Designing a small helical binder for a ferritin family protein

A surface that mixes hydrocarbon with charge poses a chemical problem. A binder can profit from covering nonpolar side chains, but any polar group it buries along the way loses its water and needs a new partner. The target here, a ferritin family protein from a Deltaproteobacteria bacterium, offers such a surface, with leucines, isoleucines and phenylalanines lying among acidic and other polar residues.

The target sequence is: MFSASEIFDLAIRIEENGEYFYRKAAADLKEPKLMEMLHEIANDELRHREWFLKTKRSAGIGGIESLLSRLSGTFLQEAIEDHGFSLEEVDFSAISDERSLLEVAMGFEQDSITFYEILSGFVEDEQTRKYLEAIIEEEKGHVALLEERMNRLPG

The starting binder, 88 residues long, is: RRRRFSSFFSHFLAAIIAILLLVLYANGGSPQDFLEFLDKIMEKAKENGNYGLYDVAQRYYDELEELIEENDGDDEDILRRFLRRVFR

In silico complex, binder last:
């Protein structure tokens, strides 16, 4: 149904959004121990992105970039370009304190887990499926870390 | 996560689903392939309690079914009309 390269492009965008979210959150709240934790999670997201980029280069031409080329000159090309930028859109207005940040972050991790589980169901390549499974387990570790931190909050 | 997270992710989730639908279209997917894909998303979202994702996939599923029922054209026309709604 989908090629491995197309799945990698989406995964790269998910990881880019994740890294951006955690870096921005760390800068905005300026709580030293929380900043360190958020940067460590962001580093994991960057490492996941690097895994997908490396594997995509080995898999050859394809993916979302190839799709845009095939749709050149149509309203669909313009629609993808607009939507592609919205994937990086994050609403920080809901983040008013540490608890709110942790709730948003935990939800992001859980949605990422859900998406990776869906993508895993569309992948025929065993190597790629193993990468997705490993990333899912790391994302579950992030949920546990965020939950532990939230349980320690005063109040 | 609760109500605030669902609101936050609705645009992100919609964008990802929209891009995957476009990939399916570019790969020659039929309207039935689209419905099957959306149905699989709904199944997984339900299993994981991801109500935001489920709602987005269900809305797209219902919209495509409506176009299939209303349309006396071919599959290409149905999918182009559907994708215009998705990317509107």
């Amino acid at each position: 149904m989908f090629s491995a390269s197309e799945i990698f492009d989406l995964a790269i965008r998910i990881e880019e959004n994740g890294e951006y979210f955690y870096r921005k959150a760390a800068a905005d709240l300026k709580e030293p121990k929380l900043m360190e934790m958020l940067h460590e999670i962001a580093n994991d997201e960057l490492r996941h992105r690097e895994w997908f980029l490396k594997t995509k280069r080995s898999a050859g031409i394809g993916g979302i970039e190839s799709l845009l080329s095939r749709l050149s000159g149509t309203f669909l090309q313009e629609a993808i370009e607009d939507h592609g930028f919205s994937l990086e859109e994050v609403d920080f207005s809901a983040i008013s304190d540490e608890r709110s940040l942790l709730e948003v972050a935990m939800g992001f991790e859980q949605d990422s887990i859900t998406f990776y589980e869906i993508l895993s169901g569309f992948v025929e390549d065993e190597q790629t499926r193993k990468y997705l499974e490993a990333i899912i387990e790391e994302e579950k570790g992030h949920v546990a870390l965020l939950e532990e931190r939230m349980n320690r909050l005063p109040g | 996560r609760r109500r605030r997270f669902s609101s936050f992710f609705s645009h992100f989730l919609a964008a990802i689903i929209a891009i995957l639908l476009l990939v399916l279209y570019a790969n020659g997917g039929s309207p039935q392939d689209f419905l099957e894909f959306l149905d699989k998303i709904m199944e997984k979202a339900k299993e994981n309690g991801n109500y935001g994702l489920y709602d987005v996939a269900q809305r797209y599923y219902d919209e495509l079914e409506e176009l299939i029922e209303e349309n006396d054209g071919d599959d290409e026309d149905i999918l182009r009309r559907f994708l215009r709604r998705v990317f509107r």

All structures and binding outcomes here are predictions from modeled complexes, not measurements. Each variant is compared with the parent sequence, the best design up to that point, and every substitution is in the binder.

We begin with F to V at position 5 and F to Q at position 9, in the opening loop, and F to L at position 37, in the second helix. Next to the parent sequence, this variant is predicted to bind equally well. V5 keeps only target V104 of the patch its predecessor covered. Q9 trades packing on target F108 for contact with G107 and a hydrogen bond to D111, while L37 keeps target F2 but loses F122. New packing elsewhere may offset the losses. The parent stays.

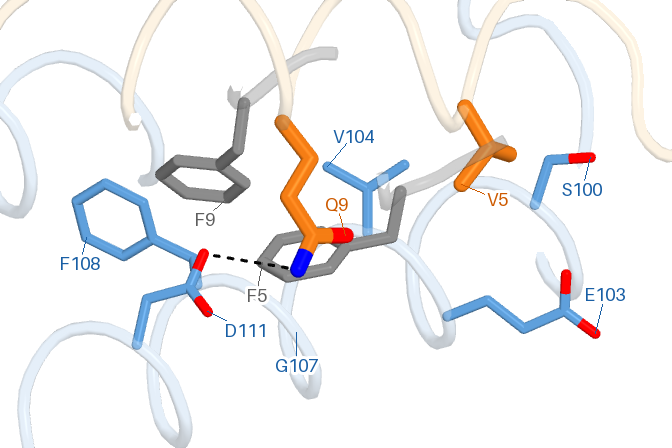
F to V at position 5 and F to Q at position 9 near target V104, F108 and D111, with old side chains gray, new ones orange and target residues blue. In every panel, a dashed line is a polar contact in that particular model; only those that persist from model to model count as bonds in the text.

The next variant has F to A at position 5 and F to E at position 8. Predicted binding remains comparable. The original rings lie against target V104, G107 and F108 and against V90 and D91, respectively, and neither replacement holds a steady contact. These loop phenylalanines seem to contribute little, though the changes are not kept.

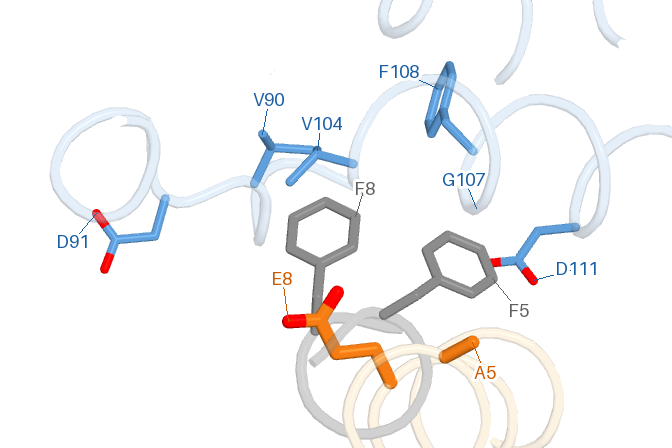
F to A at position 5 and F to E at position 8, with target V90, D91, V104 and F108.

Changing F to Y at position 87, in the fourth helix, gives a variant no different from the parent in predicted binding. Either ring rests on target A79 and H83, so the added hydroxyl appears to be tolerated without benefit. Phenylalanine stays.

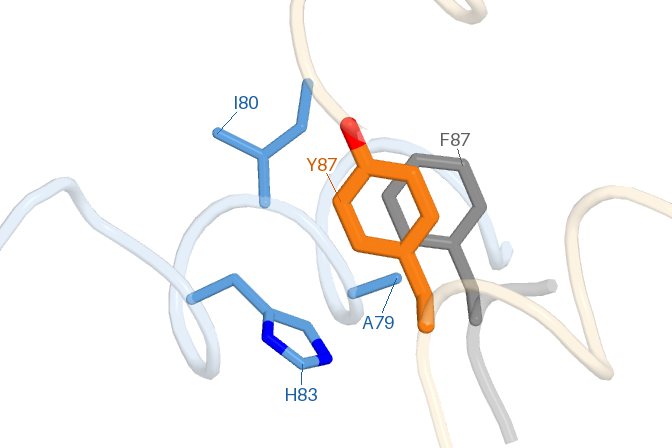
F to Y at position 87 beside target A79, I80 and H83.

With R to A at position 1, L to K at position 20 and A to T at position 26, the binder is predicted to fall far short of the parent. It has no reliable modeled placement. Binder R1 has no steady contact to lose, but in the first helix L20 lies against target F2 and L10, and A26 against L67. Burying a lysine charge is a plausible cause, although crowding by threonine could also contribute.

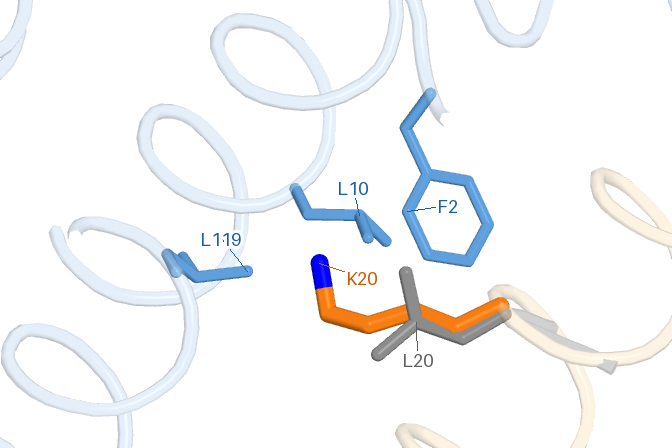
L to K at position 20, overlaid on the parent's pose, with target F2, L10 and L119.

In a word, the prediction for N to F at position 27 is worse, and by a wide margin. The parent's asparagine hydrogen-bonds to target E6, whereas the variant cannot be placed with confidence. A bulky ring with no hydrogen-bond donor is probably a poor neighbor for that carboxylate.

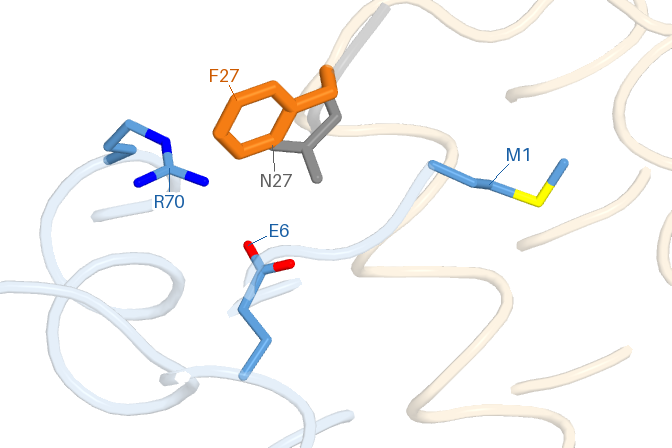
N to F at position 27, overlaid on the parent's pose, with target M1, E6 and R70.

With F to N at position 37 and F to K at position 87, predicted binding suffers badly. No dependable complex emerges. The parent's F37 covers target F2 and F122, and its F87 covers A79 and H83. Since leucine and tyrosine, respectively, are tolerated at these positions, the likely trouble is the loss of nonpolar surface at one or both.

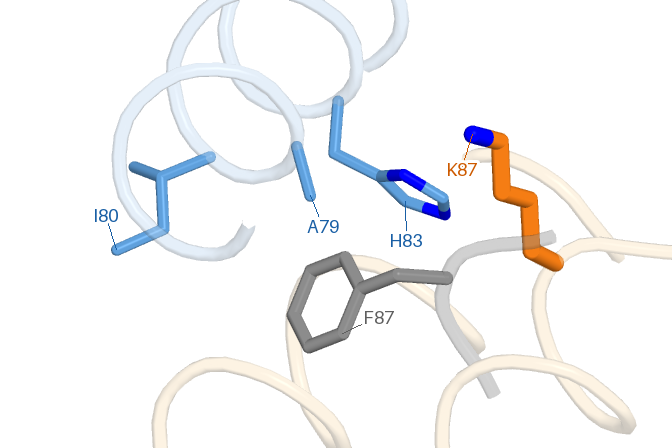
F to K at position 87, overlaid on the parent's pose, with target A79, I80 and H83.

Next to the parent, a variant with L to A at position 20 and N to K at position 27 is predicted to bind better. A20 still touches target F2 but no longer reaches L10. K27 replaces the hydrogen bond to target E6 with a salt bridge and also lies against L67. Lysine plausibly suits this spot because it offers a hydrocarbon stem and a charged tip, though the two substitutions share the credit. This becomes the parent sequence.

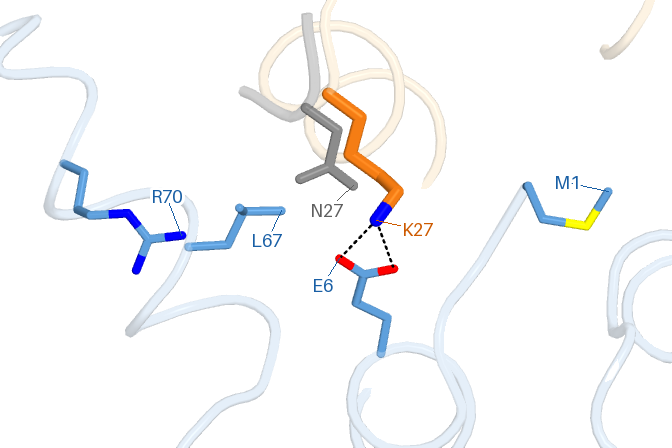
N to K at position 27 with target M1, E6, L67 and R70.

Predicted binding deteriorates sharply after F to P at position 9, A to F at position 26 and K to R at position 27. The model finds no convincing arrangement. In the parent, F9 meets target V104 and F108, A26 sits against L67 and L71, and K27 pairs with E6. Arginine preserves the charge, so suspicion falls more on a ring crowding the alanine's space or on proline constraining the loop.

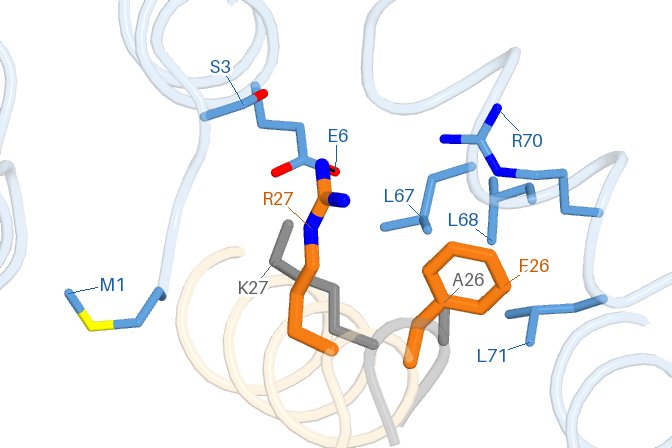
A to F at position 26 and K to R at position 27, overlaid on the parent's pose, with target E6, L67 and L71.

The variant with L to M at position 13, in the first helix, is a stronger predicted binder than the parent. Leucine here touches target D111, while methionine also reaches F115, and binder F37 gains contact with target M1 and F115. The longer, unbranched side chain may let the surfaces settle together more closely. Methionine is carried forward.

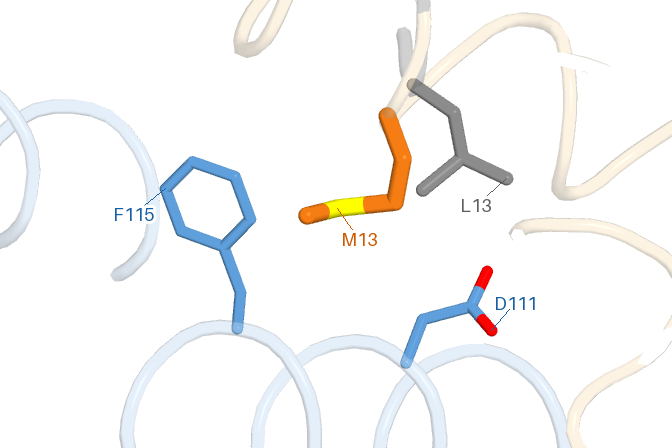
L to M at position 13 with target D111 and F115.

With F to R at position 12, I to V at position 19 and K to V at position 44, the binder is predicted to outbind the parent. F12 offers only packing, against target L87 and F108. R12 keeps the F108 contact and hydrogen-bonds to target N17 and S112 and to the backbone of I14 and F108. Arginine's reach and hydrogen-bond donors appear to satisfy polar groups that a phenyl ring cannot. V19 adds target H83 to the existing contacts with L10 and R13, and V44 retains T114, E117 and I118. The new bonds are an attractive explanation, but their effect is not isolated. All three substitutions enter the parent sequence.

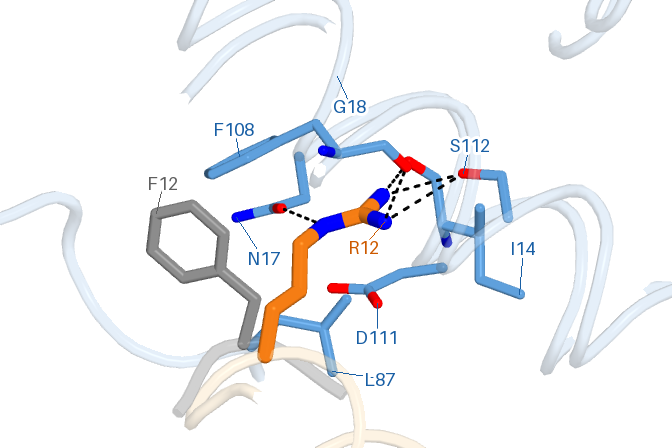
F to R at position 12 among target I14, N17, F108 and S112.

For V to M at position 23, F to K at position 37 and V to S at position 44, the predicted verdict is much worse. The variant's placement is uncertain. In the parent, V23 nestles among target F2, E6, I64 and L68, F37 covers M1, F2, I118 and F122, and V44 meets I118 and its neighbors. Methionine may overfill its space, and position 37 again receives a polar residue in nonpolar surroundings.

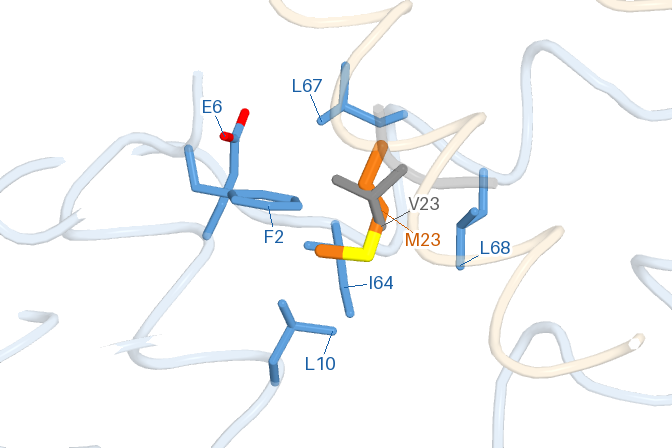
V to M at position 23, overlaid on the parent's pose, with target F2, E6, I64 and L68.

With K to P at position 27, predicted binding suffers severely. The complex can no longer be modeled with confidence. Proline can reproduce neither lysine's salt bridge to target E6 nor its hydrogen bond to the backbone of M1, and it may also distort the binder's helix.

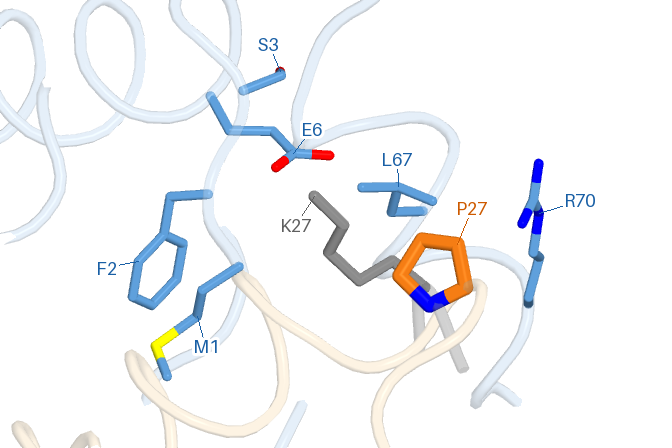
K to P at position 27, overlaid on the parent's pose, with target M1, E6 and L67.

Next to the parent, a variant with R to L at position 12 and L to I at position 22 is predicted to bind worse. L12 lies against target N17, F85 and F108 but forms none of arginine's hydrogen bonds. I22 keeps target L71 and L76 and exchanges A79 for I80. The milder change at position 22 suggests that the lost bonds matter more, and the parent stands.

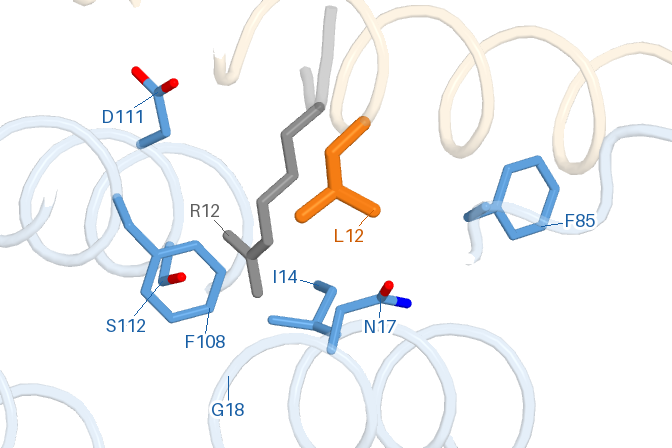
R to L at position 12 with target N17, F85, F108 and S112.

Predicted binding improves after R to F at position 4, A to S at position 15 and I to V at position 41. Neither residue at position 4 holds a steady contact, and V41 meets target I118 just as isoleucine does. The clearest difference is at position 15, where alanine only grazes the target but serine hydrogen-bonds to H83 and the backbone of E88. Adding a hydroxyl with little extra bulk probably helps. All three substitutions are carried forward.

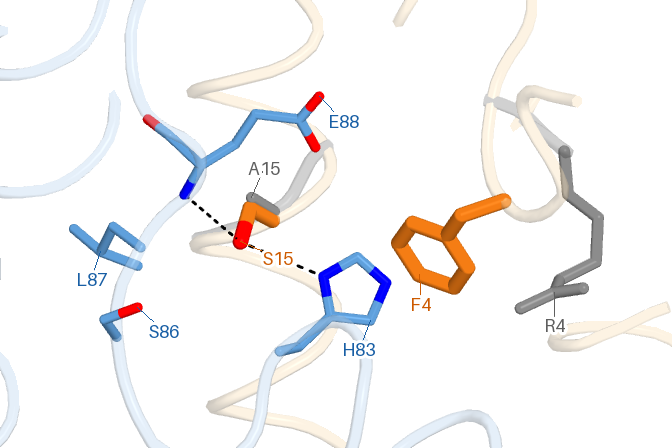
R to F at position 4 and A to S at position 15, with target H83, S86, L87 and E88.

The variant with G to E at position 29, F to L at position 87 and R to Q at position 88 is a weaker predicted binder than the parent. E29 and Q88 merely brush the target, where their predecessors have no steady contact. L87 keeps target A79 but loses L76, suggesting that a ring covers this patch better. Hydrogen bonds from binder S10 and R12 are also lost, for reasons the local contacts do not explain.

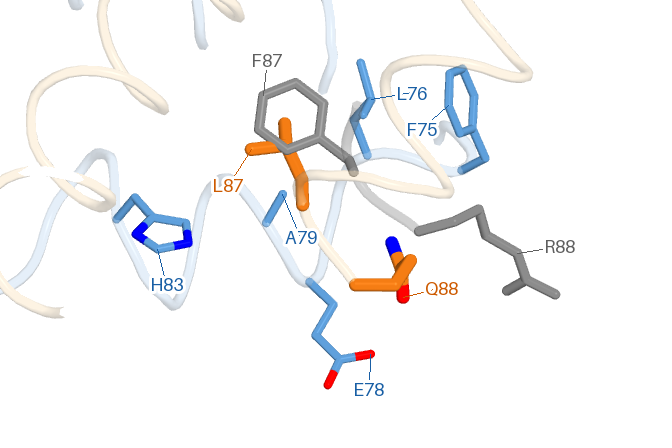
F to L at position 87 and R to Q at position 88, with target F75, L76, E78 and A79.

With S to D at position 15, E to Y at position 36 and V to G at position 41, the binder is predicted to underperform the parent. D15 loses serine's bonds to target H83 and E88 and brings negative charge near acidic residues. Y36 preserves contact with target M1 and F122, but G41 scarcely reaches I118 and may loosen its helix. Binder R12 also loses some hydrogen bonds.

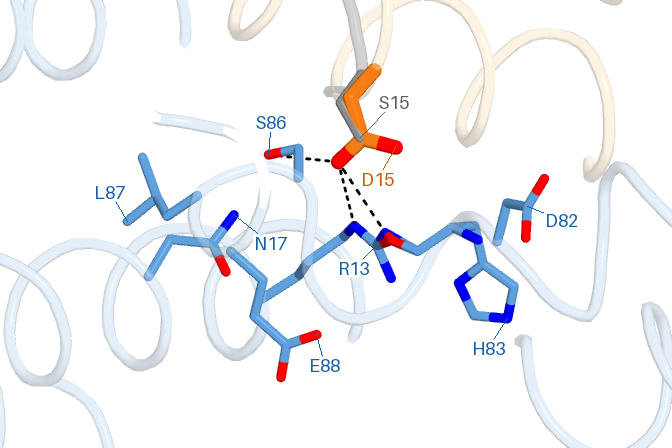
S to D at position 15 near target D82, H83, S86 and E88.

For H to N at position 11, I to M at position 16 and L to Q at position 83, the prediction is, in a word, worse. N11 gives up histidine's contact with target E88. M16 adds target I14 and D111 to L87 and F115, and Q83 still meets F75 and L76, though with a more polar side chain. Meanwhile binder S15 loses its hydrogen bonds, which the extra packing seems not to repay.

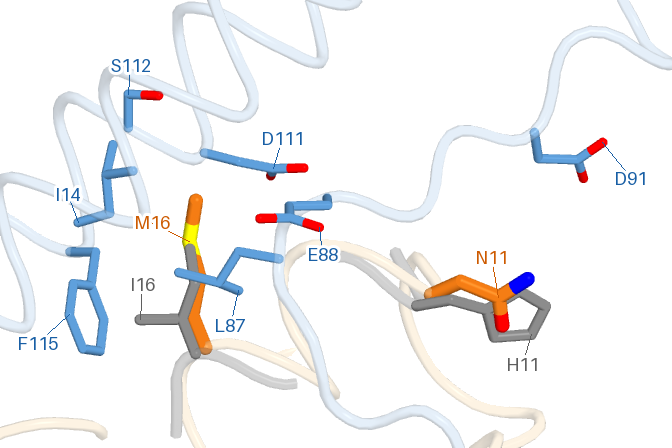
H to N at position 11 and I to M at position 16, with target I14, L87, E88 and F115.

With L to R at position 24, predicted binding suffers greatly. No trustworthy complex is obtained. Leucine in this part of the first helix rests on target M1 and F2, and their nonpolar side chains probably offer too little compensation for taking arginine's charge out of water.

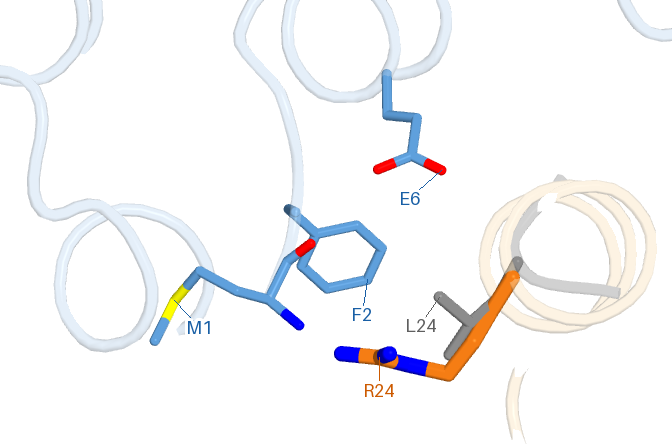
L to R at position 24, overlaid on the parent's pose, with target M1, F2 and E6.

The best design overall therefore carries F4, R12, M13, S15, V19, A20, K27, V41 and V44 in place of the starting residues. It is predicted to bind far better than the starting design, and its interface is modeled with confidence.

Its sequence is: RRRFFSSFFSHRMASIIAVALLVLYAKGGSPQDFLEFLDKVMEVAKENGNYGLYDVAQRYYDELEELIEENDGDDEDILRRFLRRVFR

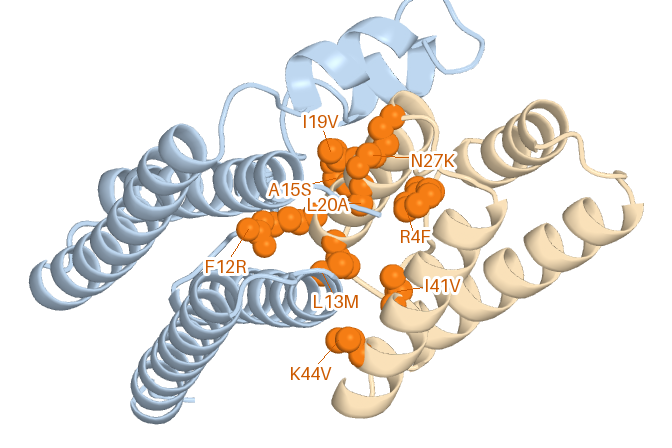
The final complex, with the target pale blue, the binder pale orange and side chains that differ from the start shown as orange spheres.

For this target, the predictions favor a largely nonpolar first helix with precisely placed polar groups. On the binder, they favor arginine at position 12 for target N17, S112 and nearby backbone, serine at 15 for H83 and E88, and lysine at 27 for E6. Between these, they favor methionine at 13, compact residues at 19, 20, 23 and 26, and leucine at 24 against target M1 and F2. The other helices extend the nonpolar cover, with F37, V41 and V44 over the region of target I118 and F122, and an aromatic ring at 87 over L76 and A79. The loop phenylalanines at 5 and 8 appear dispensable.

The predictions most directly disfavor arginine at binder position 24 and phenylalanine or proline at 27. From combined substitutions, and so less certainly, they also disfavor charge at 20, polar residues at 37, lysine at 87, added bulk at 23 or 26, and any change that sacrifices the hydrogen bonds from 12 and 15.